The starting design is a nanobody that, as modelled, rests its CDR2 and CDR3 loops on a patch of strands in the DUF4232 domain-containing protein from Rhodanobacter. Structures and outcomes alike are computed rather than measured, so every statement about binding is a prediction.

Target sequence: MALRNRFTRSFPTVLAASLPLLAISACSPRSHDTATTPVAVSASAQAGPCSATQLALGLDGGDGRFNGMSHSGTMLVLRNHGKAPCTMPARPLPQFTDSGRQPLDIVMQTTVGMHPGPVLLPVVVPPGATVTSDMRWVSGNVYDHGHCESPAFITLMIGKEAVSSAFSGHLCGAGGKPSSYSMTPFRAATTHP

Starting nanobody: QVQLQESGGGLVQAGGSLRLSCTASGRTSSLKAMGWFRQAPGKEREFVATVILRFGWTDYADSVKGRFTISRDNAKNTVYLQMNSLKPEDTAVYYCAASHRYDLDSTSEVDYWGQGTQVTVSS

In silico complex, binder last:
Amino acid sequence: MALRNRFTRSFPTVLAASLPLLAISACSPRSHDTATTPVAVSASAQAGPCSATQLALGLDGGDGRFNGMSHSGTMLVLRNHGKAPCTMPARPLPQFTDSGRQPLDIVMQTTVGMHPGPVLLPVVVPPGATVTSDMRWVSGNVYDHGHCESPAFITLMIGKEAVSSAFSGHLCGAGGKPSSYSMTPFRAATTHP
Amino acid sequence: QVQLQESGGGLVQAGGSLRLSCTASGRTSSLKAMGWFRQAPGKEREFVATVILRFGWTDYADSVKGRFTISRDNAKNTVYLQMNSLKPEDTAVYYCAASHRYDLDSTSEVDYWGQGTQVTVSS
């Protein structure tokens, strides 16, 4: 975060104007003694959509931390290496492709439980900031007549552009259904266990 | 835990170069970022450069962009700071820093500090 604010207050001169008093003002009036608000950037109000050239995508499998007996996972890591803040969908849906870049039929798992699910607001990514998402999938032989896909690449669509990374994993699904994964919304990077 | 050991500091004339090294030891596999901070006499410790260890992504303080380059050697658990075109205002104790987070551009994000190495740039 490049902005380390030391606020300095300035007092501009205010031209006097006649003030009608309104008797019904139950709301607290916003009154400031001619104070100039500190420079504050409302990232959502000034940020345009992220372009793929602003973002870098990496995958962090946590040295196997996400792996269980029949499940696997990875953390998706996006960094804005541009100079401007930008907005992106909180959960851009990935496309998976084989080594020949042909699409594989892999879909996001439906959320079990409450419907409709929560509304996902766009994510603002400041310059130099990192946002992450956790992805999980079934990787073992746990389905009757199941099947698995082994993608070579994962691509996230950011607007009309794409950001891609190499991918390694075996995503499985029940017989007659596509292989599937779950994915949390992107949010500011945190320490993971 | 993680221990950080700096080396490479010293005295150099303005316009000269130095290369700092920092080697991490201990439980290093969970580190996400390493970098450099510096503290001049009478000033607060300030960010200089960071590298994201897994991806090699870098960031720099504006005051050093174009003059300093951070790099990594993950096989040796080591990061380097190549400092070129040094100025007297670069004089400071340089501290290696490491974090379990992907962001390392303020002191509040640092999980581990080195002991520091002195860099002195004479005019």

Numbering is sequential along each chain, with no antibody scheme. In CDR2, Phe55 and Trp57 lie across the target's strands, and Arg54 forms salt bridges with target Asp60 and Asp63. Lys32 in CDR1 also pairs with target Asp60, but sits near the like charge of target Arg65. From CDR3, Tyr102 packs on the strands and Asp103 hydrogen-bonds to target Thr130. Each step edits the best design so far, called the reference.

The first step is F55Y/Y102G. Phe55 packs on target Gly58, Leu59 and Val77, while Tyr102 covers target Met75, Val77 and Thr130 and hydrogen-bonds to Asp60. Predicted binding is greatly reduced, and no reliable pose emerges. Glycine removes a broad packing surface and Tyr55 adds a hydroxyl at a largely nonpolar contact, so either could be responsible.

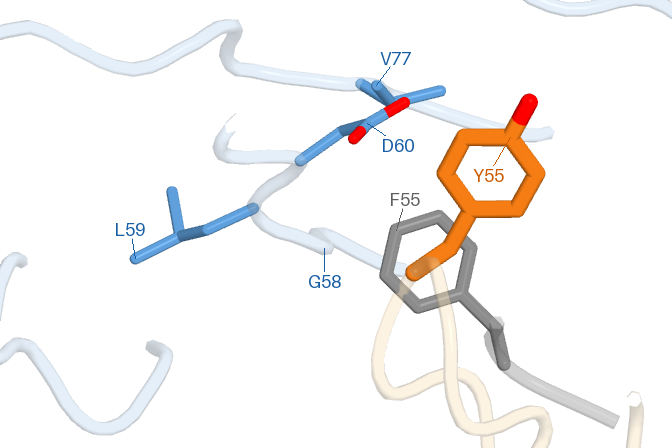
F55Y beside target Gly58, Leu59, Asp60 and Val77, with the old side chain gray, the new one orange and the target's residues blue. Throughout, dashed lines are the polar contacts of just the one model drawn; the text goes by what most predictions agree on, which may be fewer bonds.

R101S/S106T changes Arg101, which grazes target Thr191, and Ser106, which has no steady contact. Predicted binding is improved, and this becomes the reference. Ser101 packs on target Thr191, while Thr106 stays free. Binder Asp59 gains a salt bridge with target Arg79 and Tyr102 reaches target Thr132, though Trp57 leaves target Val77. A small reseating of the loops may explain the gain.

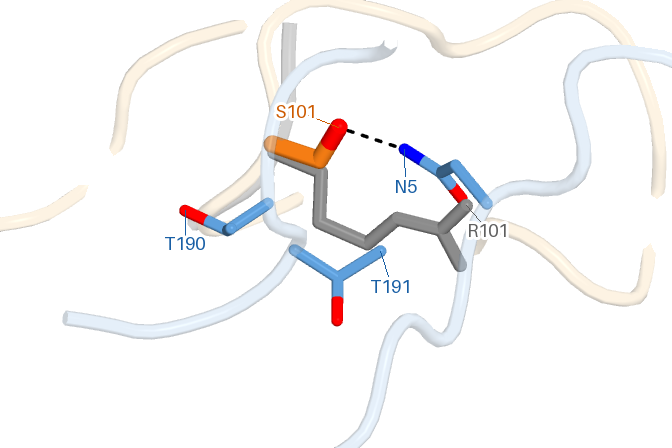
R101S near target Asn5, Thr190 and Thr191.

S101A/S108T alters Ser101, against target Thr191, and Ser108, whose backbone hydrogen-bonds to target Arg4. The pair is computed to be unfavorable. Ala101 keeps its packing, but Thr108 loses the hydrogen bond and Tyr102 slips off target Thr132, which may account for the cost.

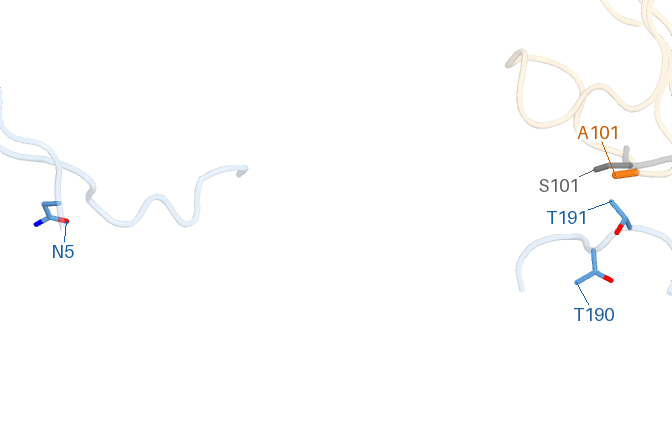
S101A near target Asn5, Thr190 and Thr191.

Next comes H100R/Y102P/D103S. His100 brushes target Thr191 and Pro193, Tyr102 lies on the strands, and Asp103 pairs with target Arg79 while hydrogen-bonding to the side chain and backbone of Thr130. The edits are predicted to destabilize the complex severely, leaving its pose uncertain. Probably too much goes at once: a ring, a negative charge and, with proline, backbone freedom.

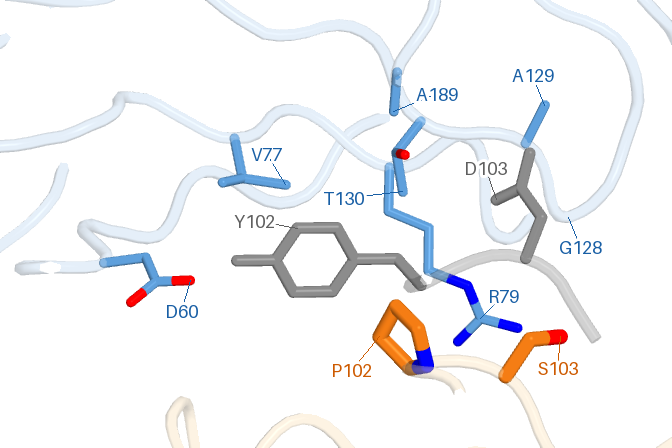
Y102P/D103S with target Asp60, Val77, Arg79 and Thr130.

In W57F/D103G, the tryptophan starts on target Ala56, Leu57, Gly58, Arg79 and His81, and the aspartate holds target Arg79 and Thr130. The variant is far inferior by the score and cannot be placed with confidence. A smaller ring and a missing carboxylate could weaken both loops together.

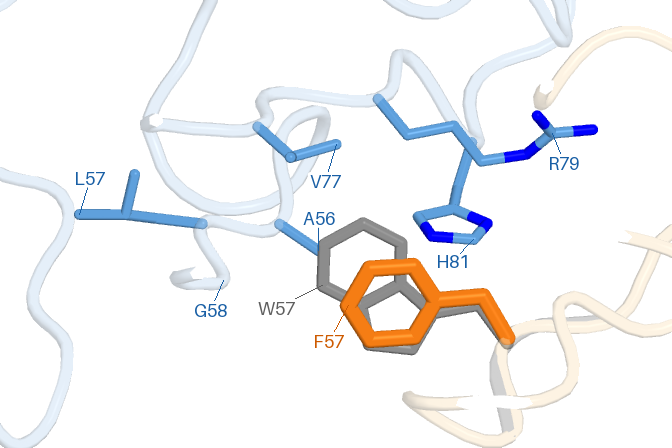
W57F, laid onto the reference pose, with target Ala56, Leu57, Gly58 and Arg79.

T106Y/V110I enlarges two CDR3 residues with no steady target contact. Predicted binding is reduced. Tyr106 packs on and hydrogen-bonds to target His192, while Ile110 stays free, but the pose shifts and Tyr102 loses target Thr132. A new contact at the rim apparently does not repay a disturbance at the center.

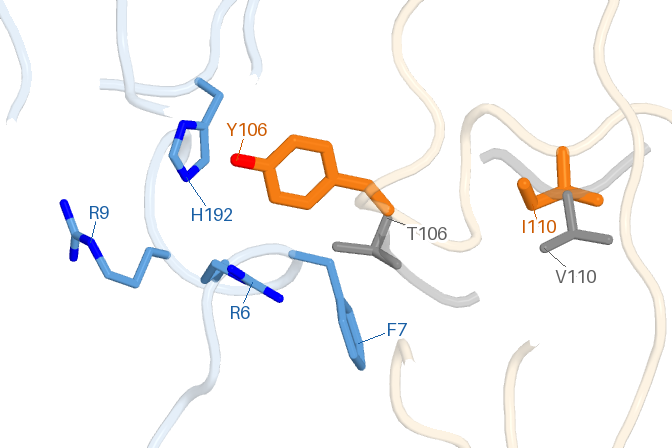
T106Y/V110I near target Arg6, Phe7, Arg9 and His192.

F55Y/S108D/E109I involves Phe55 on the strands, Ser108 at target Arg4, and Glu109, which packs on target Asn5. The combination is computed to be highly unfavorable, with no dependable pose. Tyr55 again comes under suspicion, since a buried hydroxyl needs a partner, but it has not been tested alone.

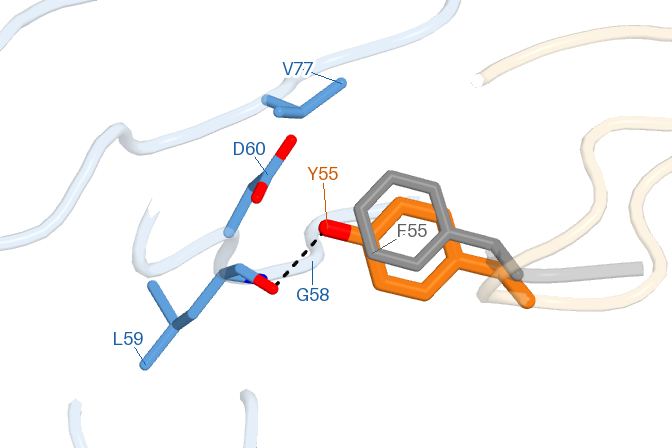
F55Y with target Gly58, Leu59, Asp60 and Val77.

Y102S/D103G shrinks the CDR3 pair that grips target Asp60, Met75, Val77, Arg79, Thr130 and Thr132. Predicted binding is sharply reduced, and the model settles on no clear arrangement. Serine keeps a hydroxyl, but presumably cannot supply tyrosine's reach or packing, and glycine offers no side chain to target Thr130.

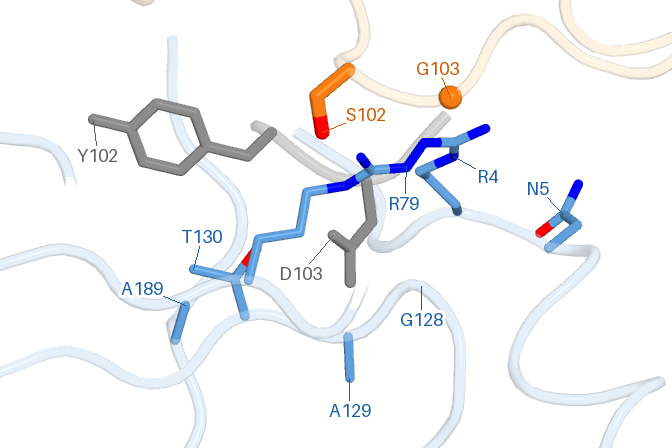
Y102S/D103G with target Arg79, Ala129 and Thr130.

T50Y/D103F/V110Q edits Thr50, which just reaches target Arg79, Asp103, bonded to target Arg79 and Thr130, and the noncontacting Val110. This step is predicted to destabilize the complex greatly, and the pose is unresolved. Phenylalanine cannot reproduce the carboxylate's bonds, and a bulky Tyr50 may crowd its neighbors.

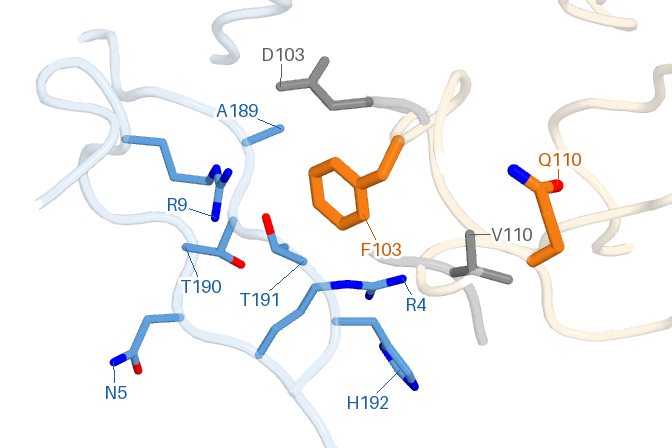
D103F/V110Q near target Arg4, Asn5, Ala189 and Thr191.

S101T/D103V puts branched side chains in place of Ser101, on target Thr191, and Asp103, at target Arg79 and Thr130. The result is far inferior by the score. In a shifted pose, Thr101 only skims target Thr190 and His192, and Val103 target Ala189. Binder Ile52 also leaves target Arg79, and Tyr102 leaves target Thr132. Losing the polar bonds at 103 plausibly lets the loop drift.

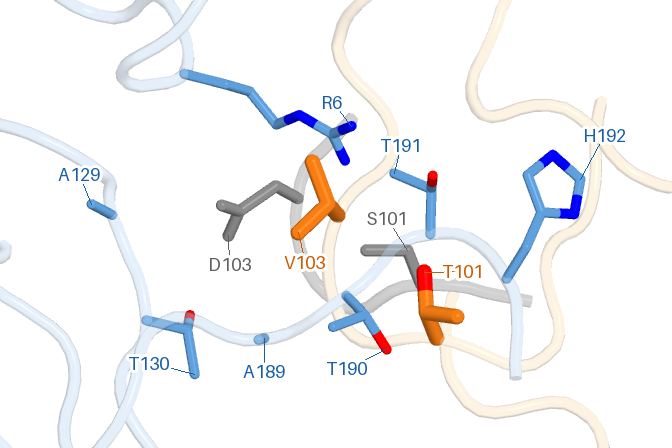
D103V/S101T with target Thr130, Ala189, Thr190 and His192.

D59N/S101T/D103L replaces both binder aspartates that pair with target Arg79, along with Ser101 on target Thr191. Predicted binding is greatly reduced, without a trustworthy pose. Neither asparagine nor leucine can form a salt bridge, so the target's arginine likely loses both charged partners.

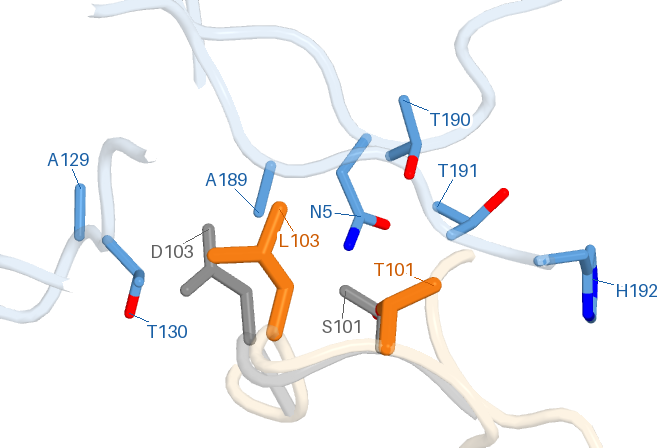
D103L/S101T, laid onto the reference pose, with target Ala129, Thr130 and Thr191.

S30D/F55I changes Ser30 in CDR1, which has no steady contact, and Phe55, on target Gly58, Leu59 and Val77. The step is computed to be favorable and gives a new reference. Asp30 forms a salt bridge with target Arg65, while Ile55 keeps the old packing and adds target Asp60. As the pose shifts, Arg54 reaches target Gly62 and Trp57 regains target Val77. At target Arg79, a backbone hydrogen bond from binder Thr58 replaces the contacts of Ile52 and Asp59. Both the charge pairing and the compact hydrophobe may help, and position 55 evidently needs no ring.

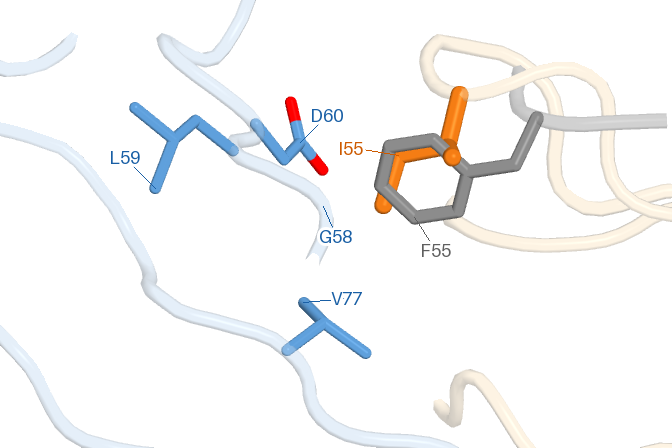
F55I with target Gly58, Leu59, Asp60 and Val77.

D30Q/Y102D/D105Q takes in Asp30, paired with target Arg65, Tyr102, on the strands and bonded to target Asp60, and the noncontacting Asp105. The edits are predicted to destabilize the complex badly, and no convincing pose remains. Asp102 would put a negative charge near target Asp60 and over nonpolar side chains, while Gln30 gives up the salt bridge.

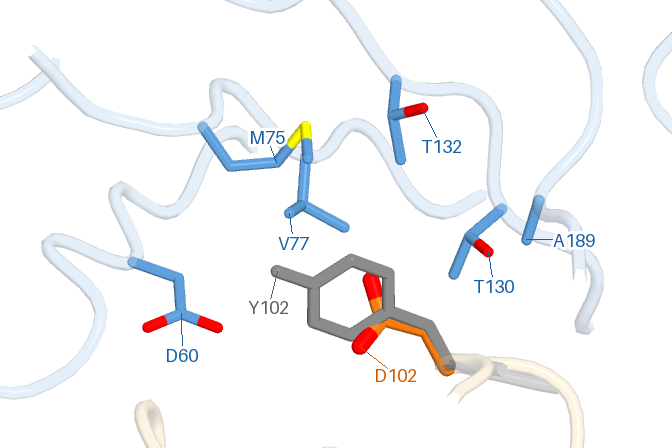
Y102D, laid onto the reference pose, with target Asp60, Met75, Val77 and Thr132.

In S101R/D103E/D105G, Ser101 starts in light contact with target Ala189 to Thr191, Asp103 packs on target Ala129 and hydrogen-bonds to Thr130, and Asp105 is free. The variant is superior by the score and takes over as the reference. Arg101 packs on target Thr191, and Gly105 makes no steady contact. Glu103 keeps both hydrogen bonds to target Thr130 and now packs on it too. Binder Asp59 regains target Arg79 as Thr58 lets go. The longer acid may fit better, though no edit is isolated. Arginine's return also suggests that its earlier removal reflected no general preference for a small residue at 101.

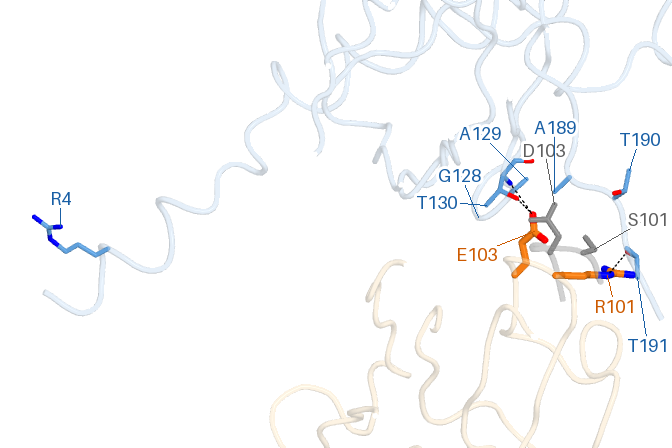
D103E/S101R with target Ala129, Thr130 and Thr191.

D30T/I55L/Y102F edits Asp30 at target Arg65, Ile55 on the strands, and Tyr102, which packs there and bonds to target Asp60. Predicted binding is reduced. Leu55 and Phe102 keep the same packing partners, and the Phe102 backbone hydrogen-bonds to target Arg79. However, the bond to target Asp60 is gone, Thr30 hardly reaches target Arg65, and His100 leaves target His192 as the pose shifts. The lost polar contacts are the likeliest cost.

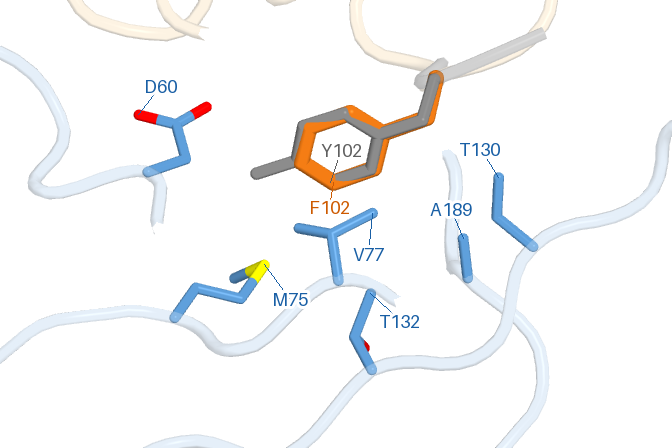
Y102F with target Asp60, Met75, Val77, Thr130 and Thr132.

I55G/R101I replaces Ile55, on target Gly58, Leu59, Asp60 and Val77, and Arg101, on target Thr191. The pair is computed to be strongly unfavorable, and its placement is unreliable. Glycine probably leaves a gap over the strands, although Ile101 may contribute.

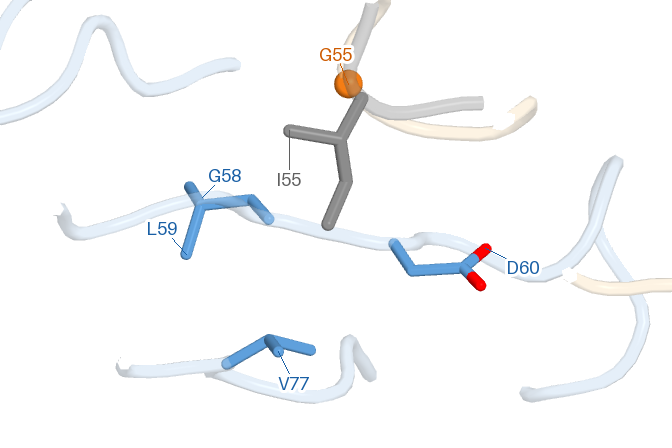
I55G, laid onto the reference pose, with target Gly58, Leu59, Asp60 and Val77.

W57F/H100N trims Trp57, which spans target Ala56, Leu57, Gly58, Val77 and Arg79, and His100, which packs on target His192. Predicted binding is much reduced. The pose shifts, Phe57 misses target Val77, Asn100 has no steady contact, and Glu103 stops packing on target Thr130. The smaller side chains seem to loosen the fit on both loops.

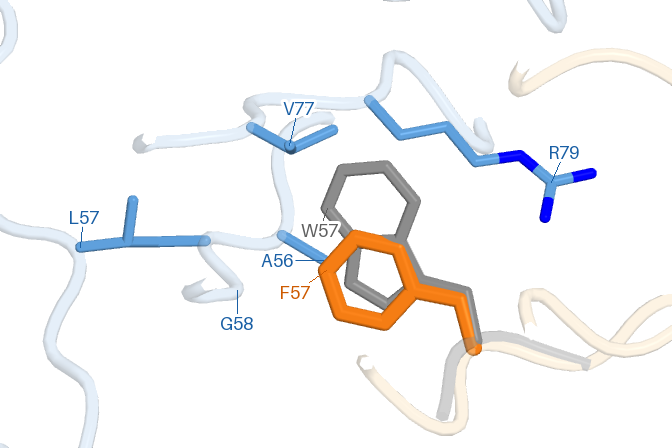
W57F, with the old binder laid onto the new pose, beside target Ala56, Leu57, Gly58, Val77 and Arg79.

The best design is therefore the reference produced by S101R/D103E/D105G. Relative to the start, it carries S30D/F55I/D103E/D105G/S106T, with Arg101 restored. Its predicted binding is greatly improved, and its interface is modelled with confidence.

Final nanobody: QVQLQESGGGLVQAGGSLRLSCTASGRTSDLKAMGWFRQAPGKEREFVATVILRIGWTDYADSVKGRFTISRDNAKNTVYLQMNSLKPEDTAVYYCAASHRYELGTTSEVDYWGQGTQVTVSS

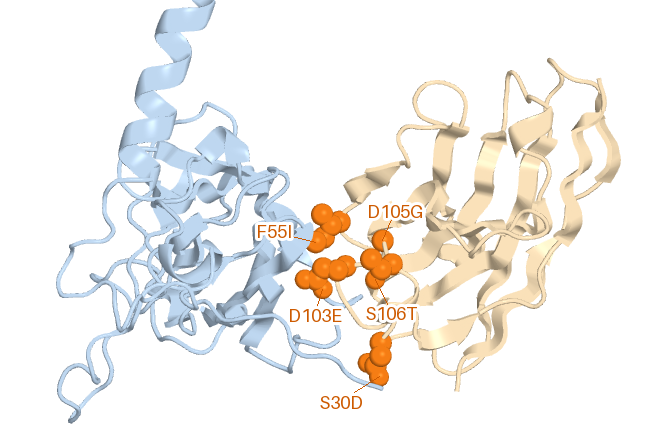
The whole final complex, with the target pale blue, the binder pale orange and side chains that differ from the start as orange spheres.

For this target, the predictions favor hydrophobic cover over the strands around Gly58 and Val77, bordered by matched polar groups. In the binder, that cover comes from a nonpolar side chain such as isoleucine at 55, tryptophan at 57, and tyrosine at 102, whose hydroxyl can reach target Asp60. Position 103 favors an acid that hydrogen-bonds to target Thr130. Around this core, Asp30 meets target Arg65, Asp59 meets target Arg79, and Arg54, never edited, meets target Asp60 and Asp63. His100 and Arg101 rest on the target's tail, with serine also tolerated at 101.

The predictions disfavor glycine or tyrosine at 55, a smaller ring at 57, loss of the ring at 102, uncharged residues at 103, and added bulk at the rim that shifts the pose. Because every step combines edits, these preferences are inferences, best supported by the recurring pattern at 102 and 103.